# Fitting a nanobody to a flavohemoprotein globin domain

How can a binder cover oily side chains while accommodating the charged and polar groups beside them? That is the problem posed by this patch of helices and loop on the globin domain of Dictyostelium discoideum flavohemoprotein B.

Target sequence: MLSQKSIQIIKSTVPLLEKYGVEITSLFYKNMFEAQPQFLNIFNHSNQRNQKQPVALANTILQSAIHIEKLNEINLMPIVHKHVALGITPEMYPIVGAHLLGAMKTVMQDEATPEIMAAWTEAYRAVAQAFMDAEE

Starting nanobody: EVQLVESGGGLVQPGGSLTLSCAASGFTYIVLVSAWYRQAPGKKRELVAGISSGGRTTYMDSVKGRFTISRDNAKNSVYLQMNSLRAEDTAVYYCARLYLPRGGRYLEFHWGQGTLVTVSS

Modelled complex:
């Protein structure tokens, strides 16, 4: 469960996510695959382009920030089932989180204050823990 | 548009070696990972080996120490050296790439046509 302080800090980052969101997610994917090439195996492998993944993720992060107070109300099971079907394991969530939060800090630079990074770290951990609990 | 062309497949005896090659053509892009997958009859396609843009590699457990993935950036090519081949290595081998297109805010994943490797017992 997120603290009220963290909820307010996360909502305050909405303008930054509108400005930097796609840059953050593009850097996240670049850094993640540089360090973790084995994660390639969990991506959709259709012969059609996987166009939009950074944009889609950036919009998901933006919408999550806008509606962060509803985090505890979201039914995650459809998303969890999709992740399990792709072979995502609980051990991957901390690794993915480190790259995502690292990309956020890198792109936002001085605007990613310690308070902002702590709030987003708390939010990511809450979501990841819910996913890991559901996967068992 | 990127095109991937595999070559080097064929029939080989157990314990033998093959080198697979994958040449890419098309516009210059940021390649994030180059990889080899394989699919045996009746089985799912599986990641055999991958190499990131910075040279970090990964291998499936059953091929570690026997297979080596490498790149030649000047030739826009990726190779899979396969040594100590076993019957269970028989499969169609596919070259794949994950990349960011020029001006791209999207990821693209692309397969080649595949090349058959048969290891006769």
């Amino acid at each position: 469960m997120l603290s009220q302080k963290s909820i307010q800090i996360i909502k305050s980052t909405v303008p930054l996510l509108e400005k930097y969101g796609v840059e953050i997610t593009s850097l996240f994917y670049k850094n993640m695959f540089e360090a973790q090439p084995q994660f390639l195996n969990i991506f959709n492998h259709s012969n059609q382009r996987n166009q939009k993944q950074p944009v889609a993720l950036a919009n998901t992060i933006l919408q999550s920030a806008i509606h962060i107070e509803k985090l505890n109300e979201i039914n995650l099971m459809p998303i969890v089932h999709k992740h399990v079907a792709l072979g995502i394991t609980p051990e991957m969530y901390p690794i993915v989180g480190a790259h995502l939060l690292g990309a956020m800090k890198t792109v936002m630079q001085d605007e990613a204050t310690p308070e902002i990074m702590a709030a987003w770290t708390e939010a990511y951990r809450a979501v990841a823990q819910a996913f890991m609990d559901a996967e068992e | 548009e990127v095109q991937l062309v595999e070559s080097g497949g064929g029939l080989v005896q157990p314990g033998g070696s093959l080198t697979l090659s994958c040449a890419a053509s098309g516009f210059t892009y940021i390649v994030l990972v180059s990889a080899w997958y394989r699919q045996a009859p009746g089985k799912k396609r599986e990641l055999v080996a991958g190499i990131s843009s910075g040279g970090r590699t990964t291998y499936m457990d059953s091929v570690k120490g026997r297979f080596t993935i490498s790149r030649d950036n000047a030739k826009n090519s990726v190779y899979l050296q396969m040594n100590s081949l076993r019957a269970e290595d028989t499969a169609v081998y596919y070259c794949a790439r994950l990349y960011l297109p020029r001006g791209g805010r999207y990821l693209e994943f692309h397969w080649g046509q595949g090349t058959l490797v048969t290891v006769s017992s």

All structures and outcomes here are computed predictions, untested by experiment. Each round applies swaps to the binder and compares the result with the reference, the best design so far. Numbering is sequential along each chain.

## Round 1: G54A, T58L, E108W

Does this variant improve binding to the target?

Prediction: No, probably a regression.

Binder position 54 loses its backbone hydrogen bond to target E34, and 108 its salt bridge to target R49. Leucine at 58 still meets target P37 and Q38. No single swap can be blamed.

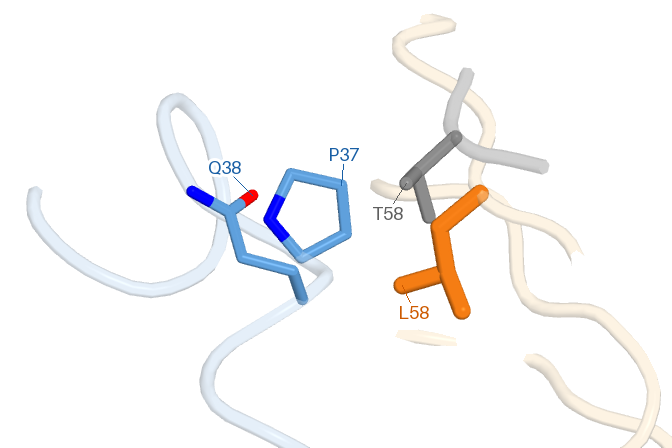
T58L beside target P37 and Q38, with the old side chain gray, the new one orange and the target blue. Dashes in these pictures mark polar contacts in a single prediction; the text follows the consensus of the predictions, so the two can differ.

## Round 2: L107S, E108W

Imagine the reference with only these swaps. How would its affinity compare?

Prediction: Far lower affinity.

Binder L107 normally rests against target Y29, F43 and P54, but this variant cannot be placed reliably. Since E108W also appears in the milder round 1, losing leucine's hydrophobic bulk is the likelier cause.

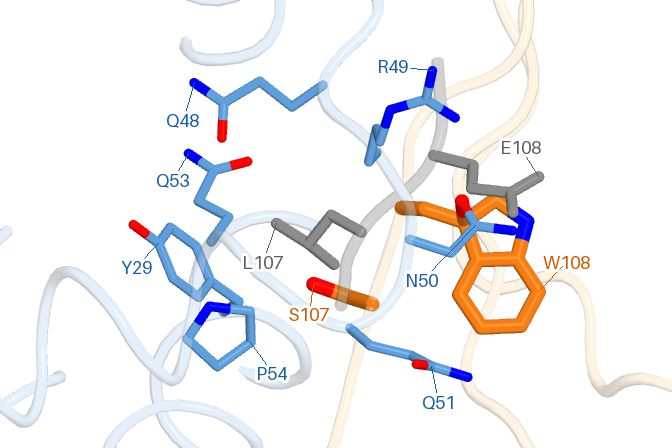
L107S and E108W with target Y29, R49 and P54.

## Round 3: S52T, R56K, F109N

Do these swaps improve complementarity at the interface?

Prediction: No, binding is about unchanged.

Binder T52 stays against target E34 and P37 without serine's hydrogen bonds, and K56 preserves arginine's contacts. Binder position 109 trades packing on target L40 and H45 for a hydrogen bond to N44 and contact with Q51. Gains may offset losses.

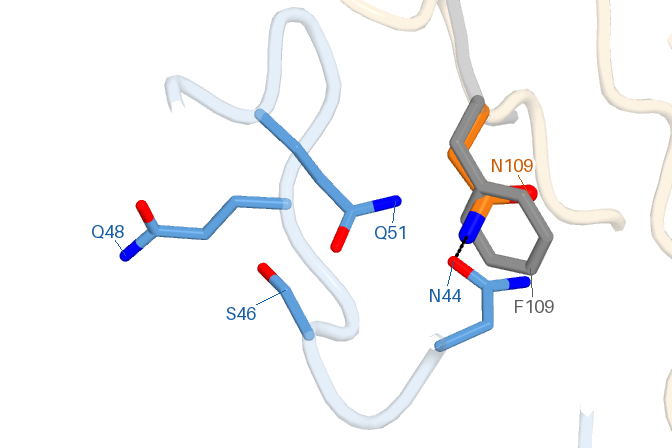
F109N near target N44 and Q51, with the old binder overlaid on the new pose.

## Round 4: G54H

Should G54H be considered a downgrade?

Prediction: No, essentially a lateral move.

Histidine leans on target E34, replacing glycine's backbone hydrogen bond. The salt bridge from binder E108 to target R49 also disappears, suggesting that neither bond is indispensable.

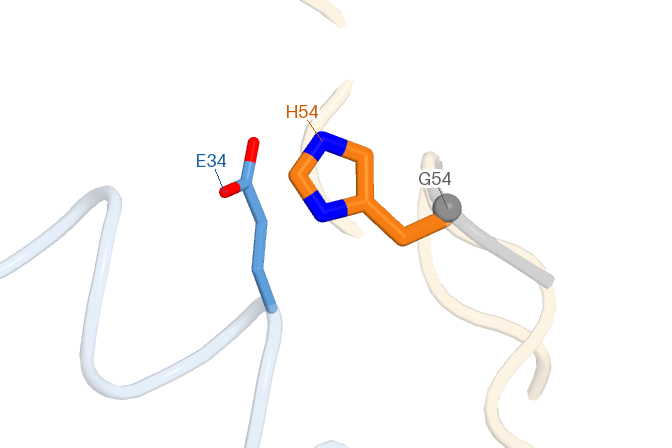
G54H beside target E34.

## Round 5: V33L, S52Y, P101D

Does this variant represent an improvement in binding?

Prediction: No, a large regression.

In the reference, binder V33 sits against target F33, P37 and L40, binder S52 hydrogen-bonds to target E34, and binder P101 has no steady partner. No dependable pose emerges for the variant. Larger side chains may crowd the helical surface.

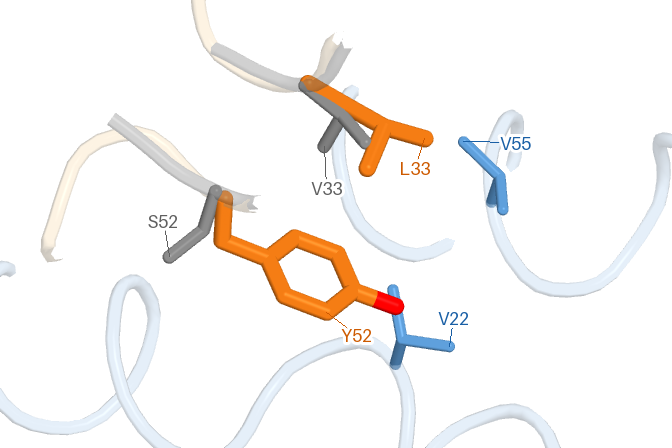
S52Y and V33L with target V22 and V55, the old binder overlaid on the new pose.

## Round 6: G55K, R56K

With these lysines in place, how would affinity compare?

Prediction: Lower affinity than the reference.

Before the swaps, binder G55 grazes target E34, and binder R56 contacts target A35 and P37. The new arrangement is uncertain. Round 3 tolerates R56K, so suspicion falls on G55K, perhaps because this loop needs glycine's flexibility.

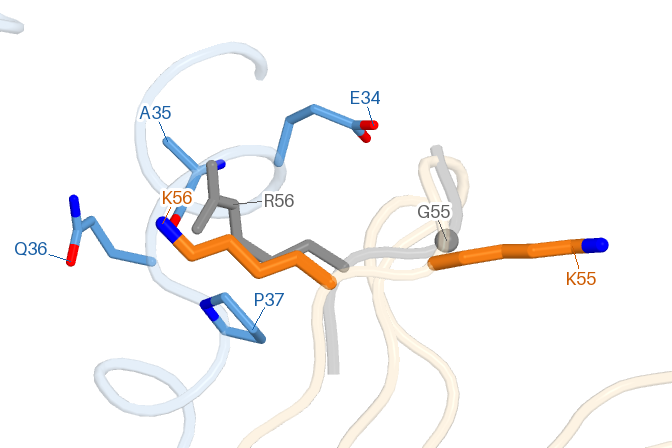
R56K and G55K with target E34, A35 and P37.

## Round 7: V33I, S52H

Does this pair improve the fit at the interface?

Prediction: No, binding worsens greatly.

Binder V33 and S52, which both touch target P37, again grow larger, and again no reliable pose results. Tight space is a plausible explanation, although neither position is enlarged alone.

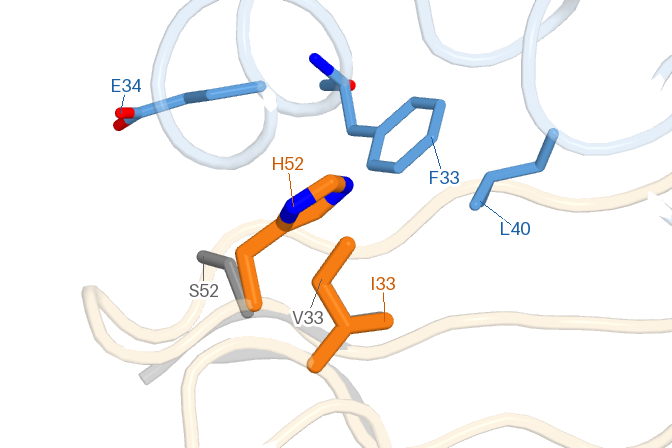
S52H and V33I with target F33, E34 and L40, the old binder overlaid on the new pose.

## Round 8: L32D, R105K

Is this variant a downgrade from the reference?

Prediction: Yes, probably a downgrade.

Binder D32 keeps leucine's contact with target K30 but loses F33, a poor partner for a charged group. Binder position 105, formerly in light contact, now presses on target V22 and hydrogen-bonds through its backbone to target S26. The pose also shifts, obscuring each swap's share.

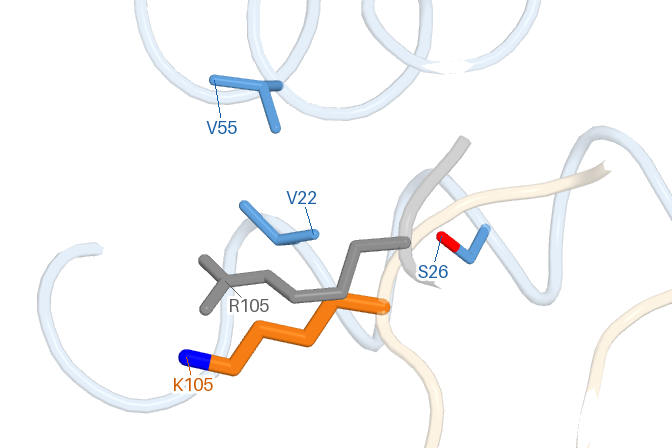
R105K with target V22, S26 and V55.

## Round 9: S53P, R105E, Y106E

Do these swaps bring an improvement in binding?

Prediction: No, a large regression.

Proline cannot donate the hydrogen bonds that binder S53 gives target E34. The glutamates replace an arginine skimming target V22 and a tyrosine resting on target K52. Without a trustworthy pose, the causes remain entangled. The starting design is still the reference.

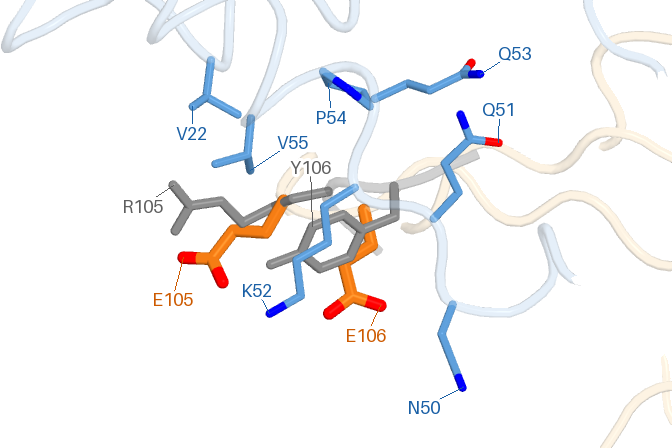
Y106E and R105E with target V22, K52, P54 and V55.

## Round 10: T58S, Y106S, F109L

Imagine the reference with these smaller side chains. How would its affinity compare?

Prediction: Higher affinity, making this the new reference.

Binder S58 keeps target Q38 but releases P37. Binder S106 now only brushes target K52, and binder L109 exchanges packing on target L40 and H45 for glancing contacts around L40 and F43. These thinner contacts do not explain the gain.

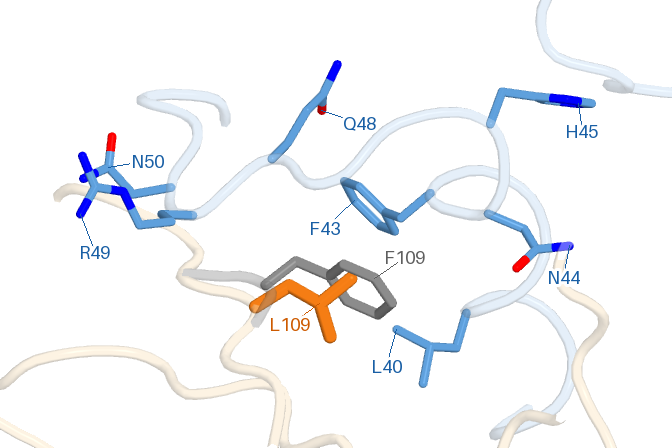
F109L with target L40, F43, H45 and Q48.

## Round 11: I30E, R102P

Do these swaps improve complementarity?

Prediction: Yes, binding improves, and both carry forward.

Binder I30 has no steady partner, whereas glutamate there forms a salt bridge with target K30. Binder position 102 makes no lasting contact before or after. Charge pairing is the natural explanation, though proline may contribute by shaping CDR3.

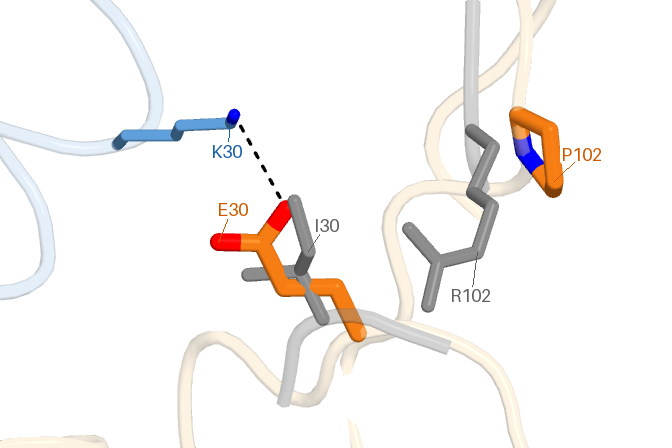
I30E and R102P with target K30.

## Round 12: S106Y

Should restoring this tyrosine count as a downgrade?

Prediction: No, essentially a lateral move, so serine stays.

Tyrosine lies against target K52 and P54, which serine only skims. Elsewhere, binder S52 and S58 lose hydrogen bonds to the target backbone, possibly cancelling the benefit of added contact.

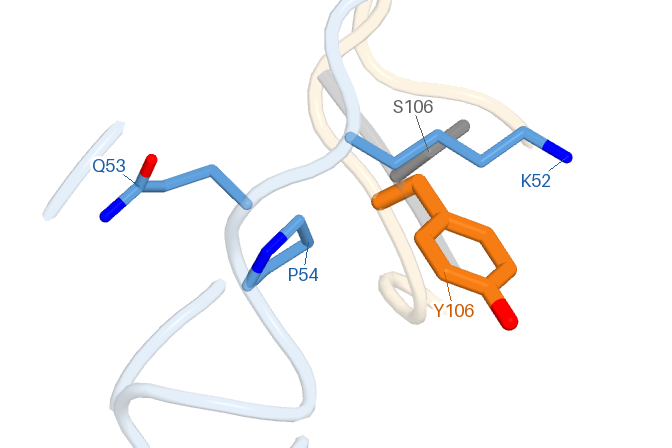
S106Y with target K52, Q53 and P54.

## Round 13: G104L

Does G104L represent an improvement in binding?

Prediction: No, a regression, so glycine stays.

Glycine lightly touches target V22, S26, P54 and V55, while leucine ends up near target R49 and K52. Binder L47, S52 and L98 each lose some packing. The bulkier residue may force CDR3 to rearrange.

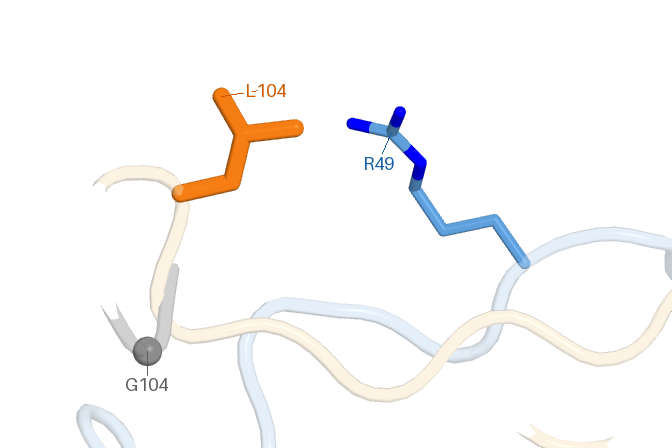
G104L near target R49, with the old binder overlaid on the new pose.

## Round 14: P101G

If only P101G separates a binder from the reference, how does its affinity compare?

Prediction: Higher affinity, and the swap is kept.

Neither residue touches the target steadily, so contacts do not explain the result. Glycine may let CDR3 adopt a more favorable shape.

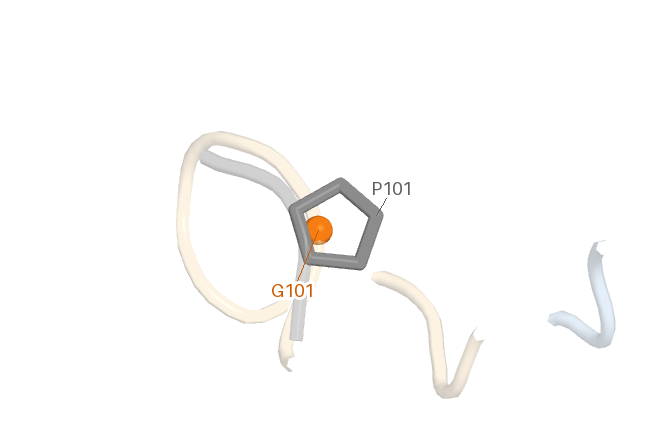
P101G, with no target residue close enough to draw.

## What this target wants from a binder

The best design combines I30E, T58S, P101G, R102P, Y106S and F109L, and is predicted to bind far better than the start.

Final sequence: EVQLVESGGGLVQPGGSLTLSCAASGFTYEVLVSAWYRQAPGKKRELVAGISSGGRTSYMDSVKGRFTISRDNAKNSVYLQMNSLRAEDTAVYYCARLYLGPGGRSLELHWGQGTLVTVSS

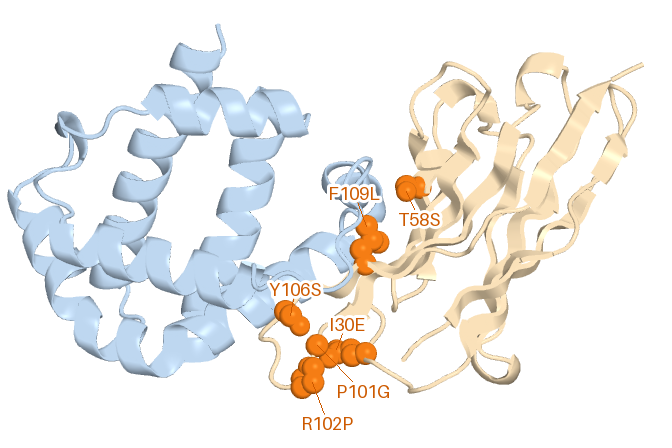
The final complex, with the target pale blue, the binder pale orange and changed side chains as orange spheres.

The predictions favor a hydrophobic center, with binder L32, V33, Y37 and L98 covering target F33, P37 and L40. Nearby, binder L107 meets target Y29 and binder L109 meets target F43. Around this center they favor polar partners: binder S52, S53 and G54 hydrogen-bonding to target E34, and an acidic residue at binder position 30 facing target K30. Glycine suits binder positions 101 and 104, and serine suffices at 58 and 106.

They disfavor enlarging binder positions 33 and 52 together, or placing leucine at 104. L107S, G55K, S53P and, less certainly, L32D also look risky, though each is tested only alongside other swaps.